Interface edits in a nanobody designed against a DegP-like PDZ domain

The starting design is a 113-residue nanobody (VHH) that sits with all three CDR loops and part of its framework against the PDZ domain of the probable periplasmic serine endoprotease DegP-like from Rhizobium meliloti. All structures and binding outcomes here are predicted, not measured.

Target sequence: SLIKDGTVSRGWLGVQIQPVTKDIAESLGLSEANGALVVEPQAGSPGEKAGIKNGDVVTALNGEPVKDPRDLARRVAALRPGSTAEVTLWRS

Starting nanobody sequence: EVQLVESGGGVVQPGGSLRLSCVASRIDIDRHHMAWYRQTPGNQRDWLATITSTDNEFYADSVKGRFTVSRDNAKNTVYLQMNSLRPEDTALYYCRDITYYYWGQGTLVTVSS

In silico complex, binder last:
């Protein structure tokens, strides 16, 4: 696993994400079906600039576990403008 | 449209070997998690093996030591080398792009004397 940090601007991360289903968790060796699997970071987005890549799983935001893509999107949108946020990733 | 096309299935005797190929088109599988599954009639697809975006390999217990997953990014192809085949390995074998949520159509493997 690899942990990466990044800066988020105005509640926008700019990554296309999908749920980690039980089936996906099994196939990737993940112990829990939580988080958000990154399909693709948008070019020029905060997610890309933070080093988020295809195939990463976002597991936590500011140290708090991410349940699913909706949870991640909601919490990112609630961040204060100009603040930085720590994104924790699983990367094979 | 994105396609994953499996090939290499066929009829083989117990103890034999087959190599399956999965050729991707309109999608670059470099940096994708790719996997093989199999399905028998009336059952869900069973996960067998994964090759991750960084080339780590994981295997279901039922196939460890007998099956090897690999990829050739220059050919946009994933392989499943199947050795020491048993009658219970008879199934429709599917390639899957986990990252992009795509499935192939399957290739049939029959292990029978």
């Amino acid at each position: 696993s690899l942990i990466k940090d990044g800066t988020v601007s105005r509640g926008w991360l700019g990554v296309q994400i999908q749920p980690v289903t039980k089936d996906i968790a099994e196939s990737l060796g993940l112990s829990e079906a939580n988080g958000a699997l990154v399909v693709e970071p948008q070019a020029g987005s905060p997610g890309e600039k933070a080093g988020i890549k295809n195939g990463d799983v976002v597991t936590a935001l500011n140290g708090e576990p991410v349940k699913d893509p909706r949870d991640l999107a909601r919490r990112v949108a609630a961040l204060r403008p100009g603040s930085t946020a720590e994104v924790t990733l699983w990367r094979s | 449209e994105v396609q994953l096309v499996e090939s290499g299935g066929g009829v083989v005797q117990p103890g034999g070997s087959l190599r399956l190929s999965c050729v991707a088109s309109r999608i670059d599988i470099d940096r994708h998690h790719m996997a093989w599954y199999r399905q028998t009639p009336g059952n869900q697809r069973d996960w067998l093996a994964t090759i991750t975006s960084t080339d780590n390999e994981f295997y279901a217990d039922s196939v460890k030591g007998r099956f090897t997953v690999s990829r050739d990014n220059a050919k946009n192809t994933v392989y499943l080398q199947m050795n020491s085949l048993r009658p219970e390995d008879t199934a429709l074998y599917y390639c899957r792009d986990i990252t992009y949520y795509y499935w192939g159509q399957g290739t049939l493997v029959t292990v029978s004397s």

Numbering runs sequentially along each chain, with no antibody scheme, and residues belong to the binder unless marked as the target's. Along a target helix, Tyr37 and Arg96 make a hydrogen bond and a salt bridge, respectively, to target Asp23. Trp47, Thr50 and Phe58 meet target Glu26 to Leu28, and Ile98 and Tyr101 rest on target Ile24. His33 lies against target Leu28 and Gly55. CDR3 also reaches the target's strands at Gln18, Val39 and Glu40, while CDR2 hydrogen-bonds to target Ser92. Each mutant is made from, and compared with, the best design so far, called the parent.

Given H33N and T99V, the model expects greatly diminished binding. In the parent, His33 combines packing with a hydrogen bond to the target Gly55 backbone, and Thr99 lies against target Val39. The mutant cannot be placed reliably. Asparagine may be too small to replace the ring, but the edits cannot be judged separately.

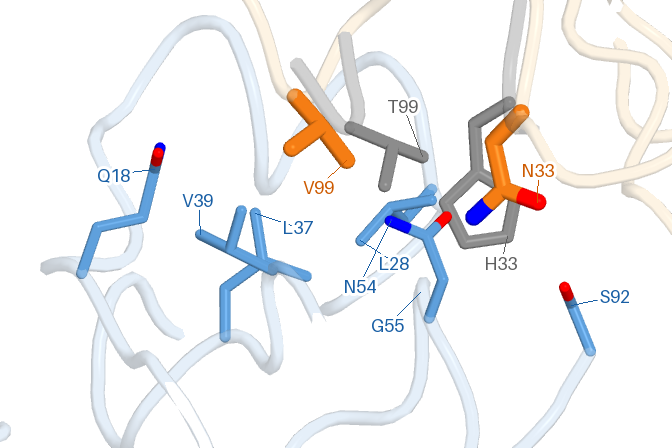
H33N and T99V near target Gln18, Leu28, Val39 and Gly55, with old side chains gray, new ones orange and target residues blue. The close-ups each come from a single predicted structure, whose polar contacts are dashed; some don't hold up in repeat predictions, and the text doesn't count them.

According to the structural model, T99S with Y100A decreases binding. Ser99 only grazes the target and lacks the backbone hydrogen bond from Thr99 to target Gln18. Ala100 gives up the tyrosine's packing against target Val39 and its hydrogen bond to target Glu40. Shrinking both residues probably leaves the strand surface poorly covered.

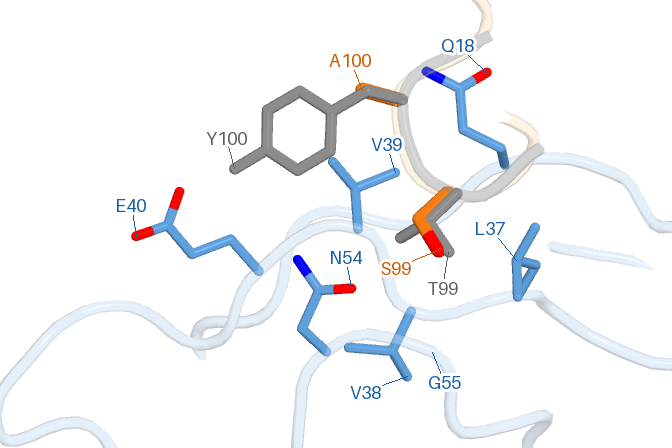
T99S and Y100A near target Gln18, Val39 and Glu40.

The binder is changed by H32L and T99D, and the predicted result is severe impairment. His32 only brushes target Asn54 in the parent, and the mutant has no dependable pose. A charge beside nonpolar target Val39 could be costly, though Asp99 is not tested alone.

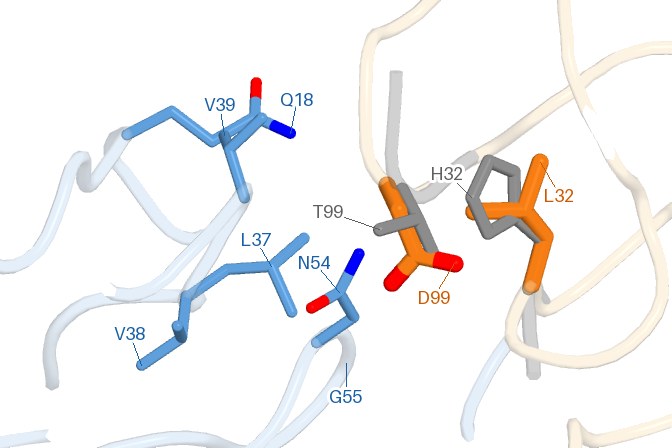
T99D and H32L, laid onto the parent's pose, near target Gln18, Val39 and Asn54.

Against the parent, F58Y likely ties on predicted binding. Phe58 rests on target Leu28, whereas Tyr58 makes only light contact with target Ser27 and Leu28. Close packing of this ring appears to contribute little, and the parent is retained.

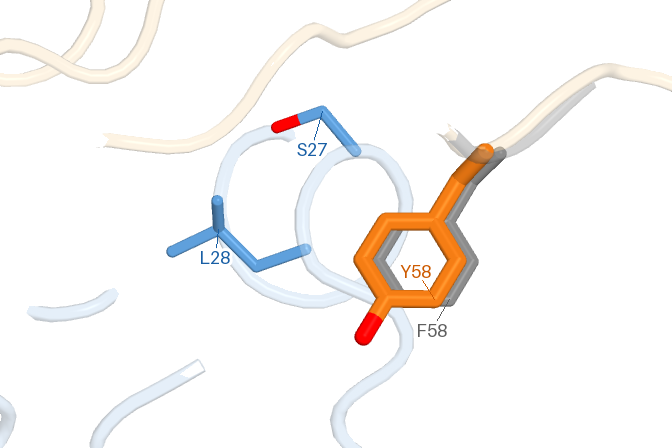
F58Y beside target Ser27 and Leu28.

One would expect the mutant with D30S and H33N to bind far more weakly than the parent. Asp30 has no stable target contact to lose, whereas His33 both packs and hydrogen-bonds. No reliable pose emerges. The recurrence of H33N in a large loss points toward the histidine, without proving it responsible.

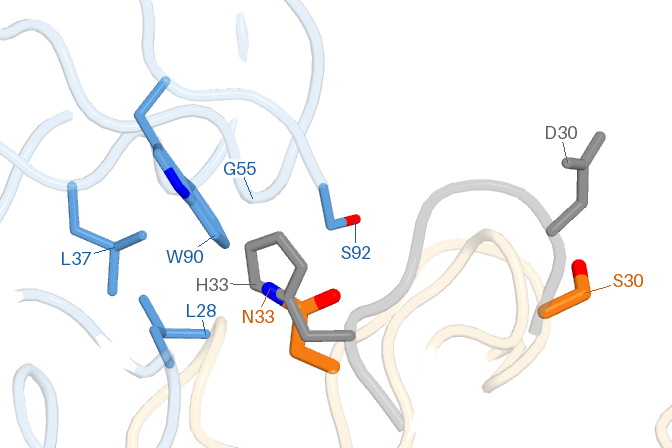
H33N and D30S with target Leu28, Gly55 and Trp90.

Given T50K and I98M, the model expects sharply diminished binding. The parent's Thr50 hydrogen-bonds to the backbone of target Ser27, and Ile98 sits on target Ile24. The mutant's placement is uncertain, but longer side chains, one of them charged, may not fit so close to the helix.

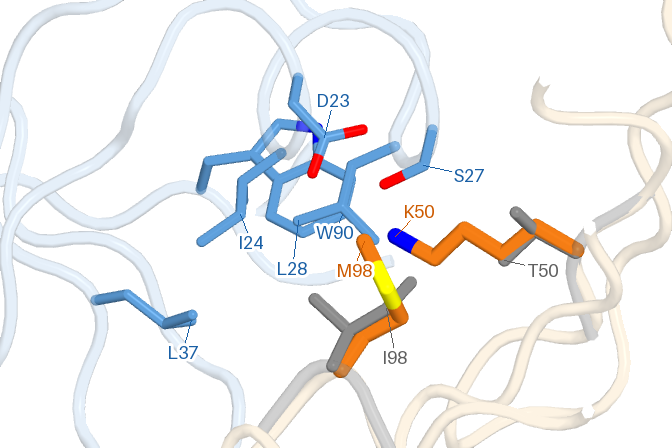
I98M and T50K, laid onto the parent's pose, near target Ile24, Ser27 and Leu28.

According to the model, F58S with Y100F leaves binding essentially unaffected, and the parent stays. Ser58 merely skims target Ser27. Phe100 still covers target Val39 but lacks the hydroxyl that bonded to target Glu40. Hydrogen bonds from Tyr37 to target Asp23 and from Asn56 to target Ser92 also disappear. The ring at position 100 seems to matter more than its hydroxyl.

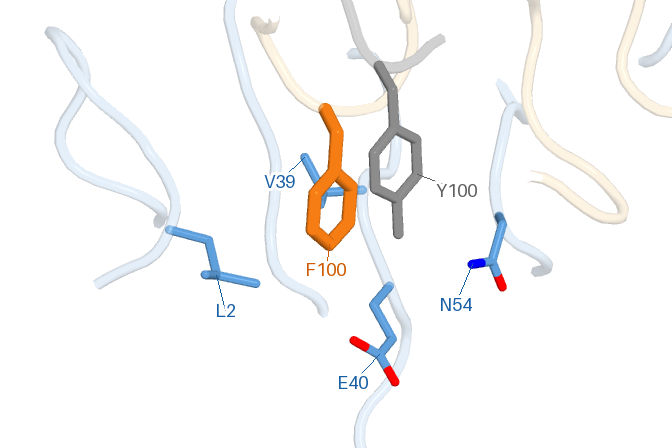
Y100F near target Val39, Glu40 and Asn54.

The binder is changed by S53I and T54S, and the predicted result is enhanced binding. Ser53 hardly reaches target Ser92, whereas the larger Ile53 packs against target Asn54. Ser54 keeps the hydrogen bond to target Ser92 and also bonds to its backbone, a contact that Asn56 loses. Added packing, a better-placed hydroxyl or both could explain the gain. This mutant becomes the parent.

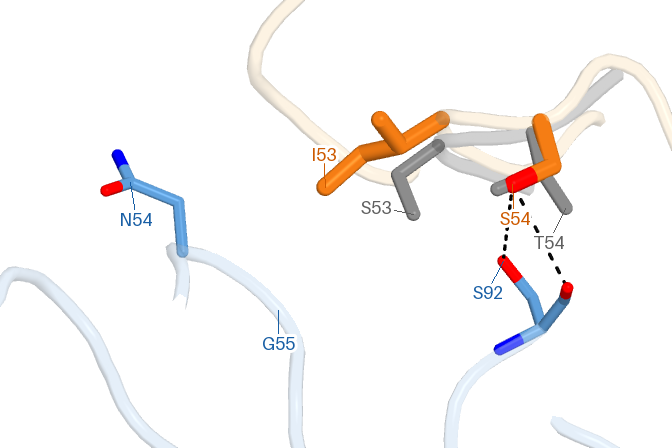
S53I and T54S near target Asn54, Gly55 and Ser92.

Against this parent, T52E with N56R likely loses heavily on predicted binding. Thr52 packs against and hydrogen-bonds to target Ser92, which Asn56 touches lightly. The mutant adopts a different pose, with Glu52 bonding to target Gln18 and Thr21 near the like charge of target Asp23, and Arg56 grazing target Thr21. Long, charged residues may be incompatible with the original seating of CDR2.

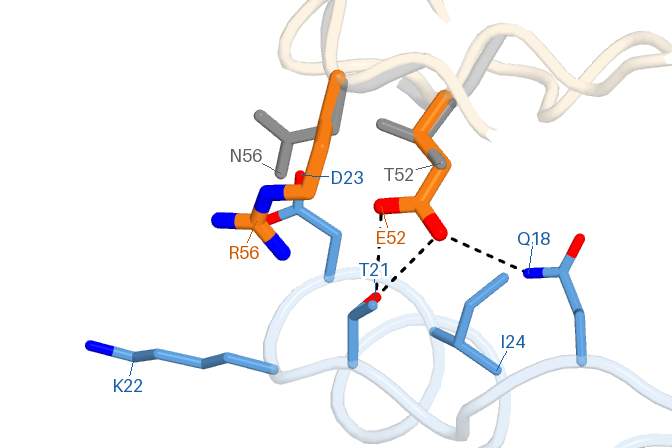
T52E and N56R, with the parent laid onto the new pose, near target Gln18, Thr21, Asp23 and Ile24.

One would expect the F58L mutant to bind more tightly than the parent. Both side chains lie against target Leu28, so the contacts alone do not explain the gain, although a branched aliphatic group may fit there better than a flat ring. The effect belongs to this single edit, which is carried forward.

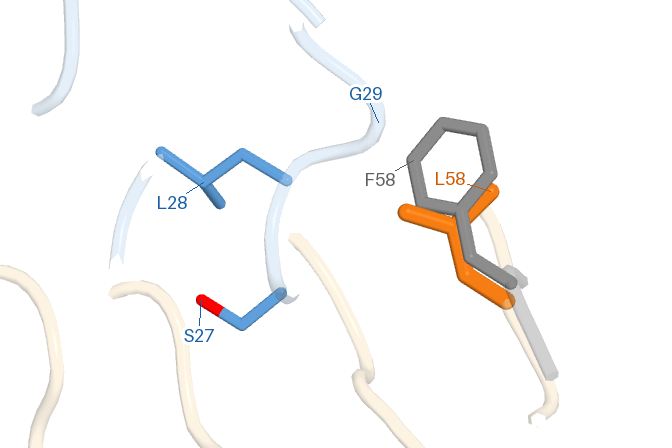
F58L beside target Ser27, Leu28 and Gly29.

Given T99L and Y101D, the model expects improved binding. In the current parent, Thr99 and Tyr101 touch the target only lightly. Leu99 restores the backbone hydrogen bond to target Gln18 and packs against target Leu37, Asn54 and Gly55, while Asp101 makes no lasting contact. Arg31 loses a salt bridge to target Glu40 and a hydrogen bond to target Asn54, and Ile98 loses packing against target Leu28. The leucine's nonpolar bulk plausibly outweighs these losses, though it is not tested alone. Both edits enter the parent.

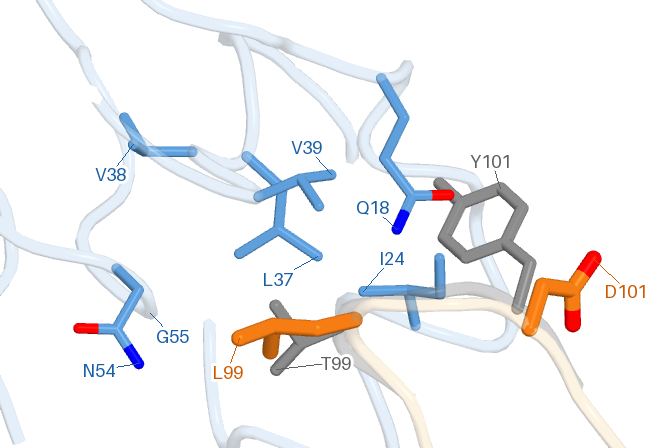
T99L and Y101D with target Gln18, Leu37, Asn54 and Gly55.

According to the model, H33M with L99N greatly decreases binding. Met33 preserves the histidine's packing but not its hydrogen bond to target Gly55. Asn99 does the reverse, keeping the backbone bond to target Gln18 without the leucine's packing. Either loss could matter. Ser54 also loses a hydrogen bond to target Ser92, while Tyr100 gains one to target Glu40.

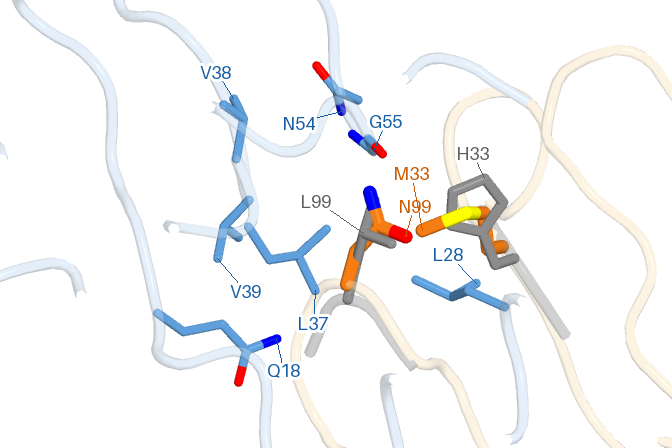
L99N and H33M near target Gln18, Leu28, Leu37 and Gly55.

The binder is changed by I29V and I98L, with no net effect predicted. Position 29 has no steady contact either way. Leu98 keeps the backbone bond to target Gln18 and shifts its packing from target Ile24 to Leu28, while Tyr37 loses its hold on target Asp23. An aliphatic residue of equal size seems acceptable at position 98, but neither edit is kept.

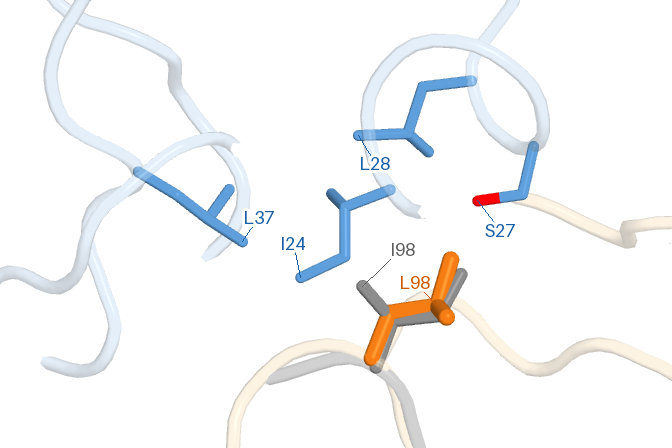
I98L near target Ile24, Ser27, Leu28 and Leu37.

Against the parent, L58M with I98F likely loses by a wide margin on predicted binding. Met58 still meets target Leu28. Phe98 retains the backbone bond but lies against target Ser27 and Leu28 instead of Ile24. Since Leu98 also leaves target Ile24 without evident penalty, the ring's bulk or the methionine is the more plausible cause.

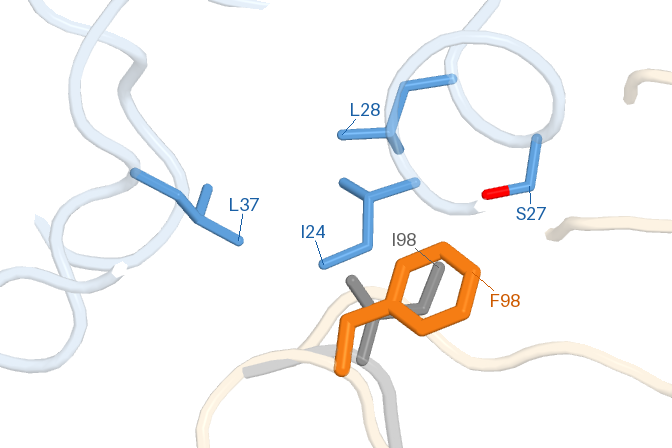
I98F near target Ile24, Ser27, Leu28 and Leu37.

One would expect the mutant with R31D and I98T to bind much more weakly. The parent's Arg31 bonds through its backbone to target Asn54, and Ile98 covers target Ile24. With no trustworthy mutant pose, the cause is conjecture: threonine brings a hydroxyl to a nonpolar patch, and aspartate may be repelled by target Glu40.

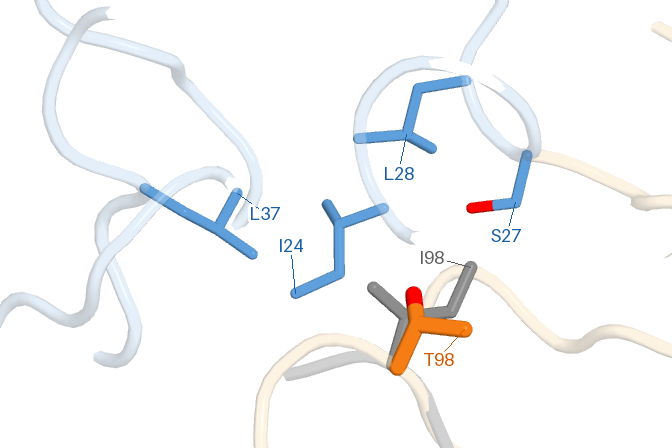
I98T, laid onto the parent's pose, near target Ile24, Leu28 and Leu37.

Given D28T and H33L, the model expects diminished binding. Binder position 28 makes no stable contact before or after. Leu33 keeps the packing against target Leu28 but neither packs against nor bonds to target Gly55. Thr52 and Ser54 lose hydrogen bonds to target Ser92, which a new bond from Tyr100 to target Glu40 apparently cannot offset.

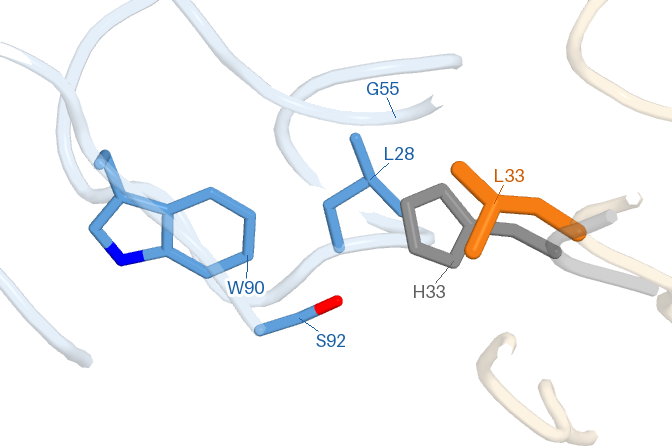
H33L near target Leu28, Gly55, Trp90 and Ser92.

According to the model, H33L with L58Y decreases binding. Tyr58 covers target Leu28, as leucine does, and extends to target Gly29. The changes at target Gly55, Ser92 and Glu40 repeat those of the previous mutant. This implicates the shared H33L and suggests that His33 also helps to seat CDR2.

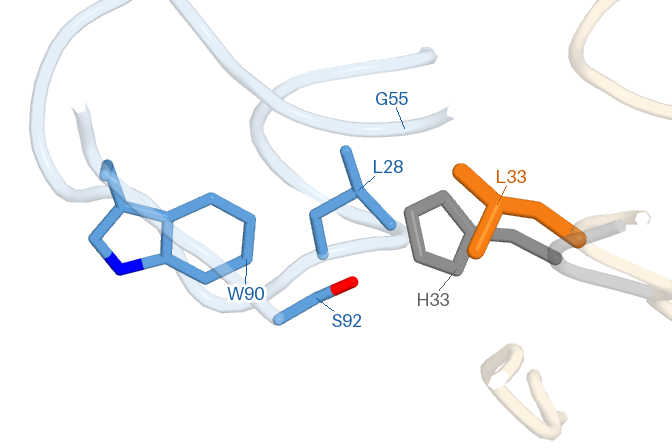
H33L with target Leu28, Gly55, Trp90 and Ser92.

The binder is changed by R31H and I98A, and severe impairment is predicted. Alanine removes most of the side chain that rests on target Ile24, and the mutant cannot be placed with confidence. A gap beside the helix is a reasonable explanation, although replacing Arg31 may contribute.

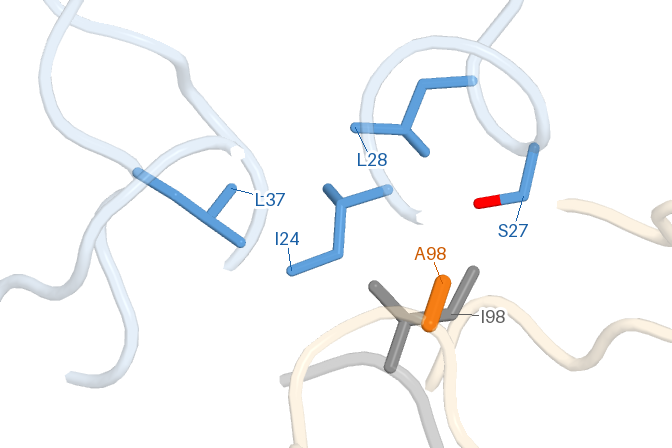
I98A near target Ile24, Ser27, Leu28 and Leu37.

Against the parent, R31K likely ties on predicted binding. Lys31 keeps the positive charge but only brushes target Asn54, suggesting that the backbone hydrogen bond made there by Arg31 is dispensable. The edit is not kept.

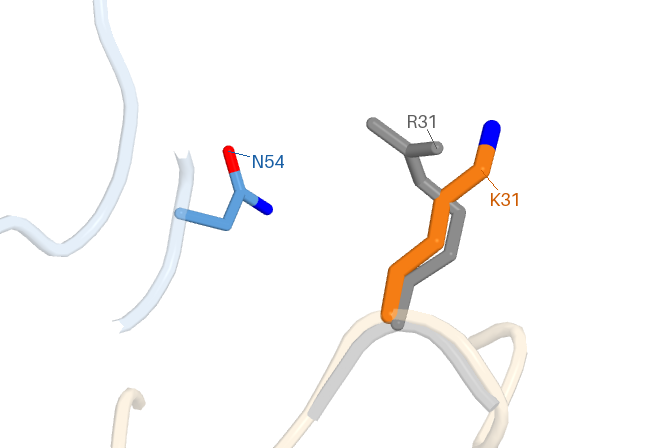
R31K beside target Asn54.

The best design overall carries S53I, T54S, F58L, T99L and Y101D. It is predicted to bind far better than the starting design, and its interface is modelled with confidence.

Final nanobody sequence: EVQLVESGGGVVQPGGSLRLSCVASRIDIDRHHMAWYRQTPGNQRDWLATITISDNELYADSVKGRFTVSRDNAKNTVYLQMNSLRPEDTALYYCRDILYDYWGQGTLVTVSS

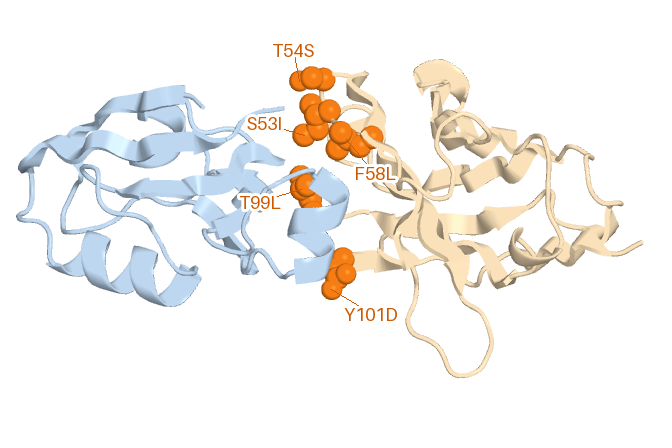
The final complex, with the target pale blue, the binder pale orange and side chains that differ from the start as orange spheres.

For this target, the predictions favor medium-sized aliphatic side chains over the nonpolar surface formed by its Ile24, Leu28 and Leu37. In the binder, that means isoleucine or leucine at 98 and leucine at 99, with their backbones bonded to target Gln18, and leucine at the more tolerant position 58. Histidine is favored at 33, where it both packs and bonds to the target Gly55 backbone. Small hydroxyl residues at 50, 52 and 54 suit target Ser27 and Ser92, isoleucine at 53 suits target Asn54, and an aromatic ring at 100 covers target Val39. Tyr37, Trp47 and Arg96 also line the helix, but their importance is untested.

The predictions disfavor replacing His33, placing small, polar or aromatic residues at 98, exchanging Leu99 for a polar residue, and introducing long charged side chains at 50, 52 or 56. These cautions come from paired edits, so they are firmest where a position recurs, as at 33 and 98.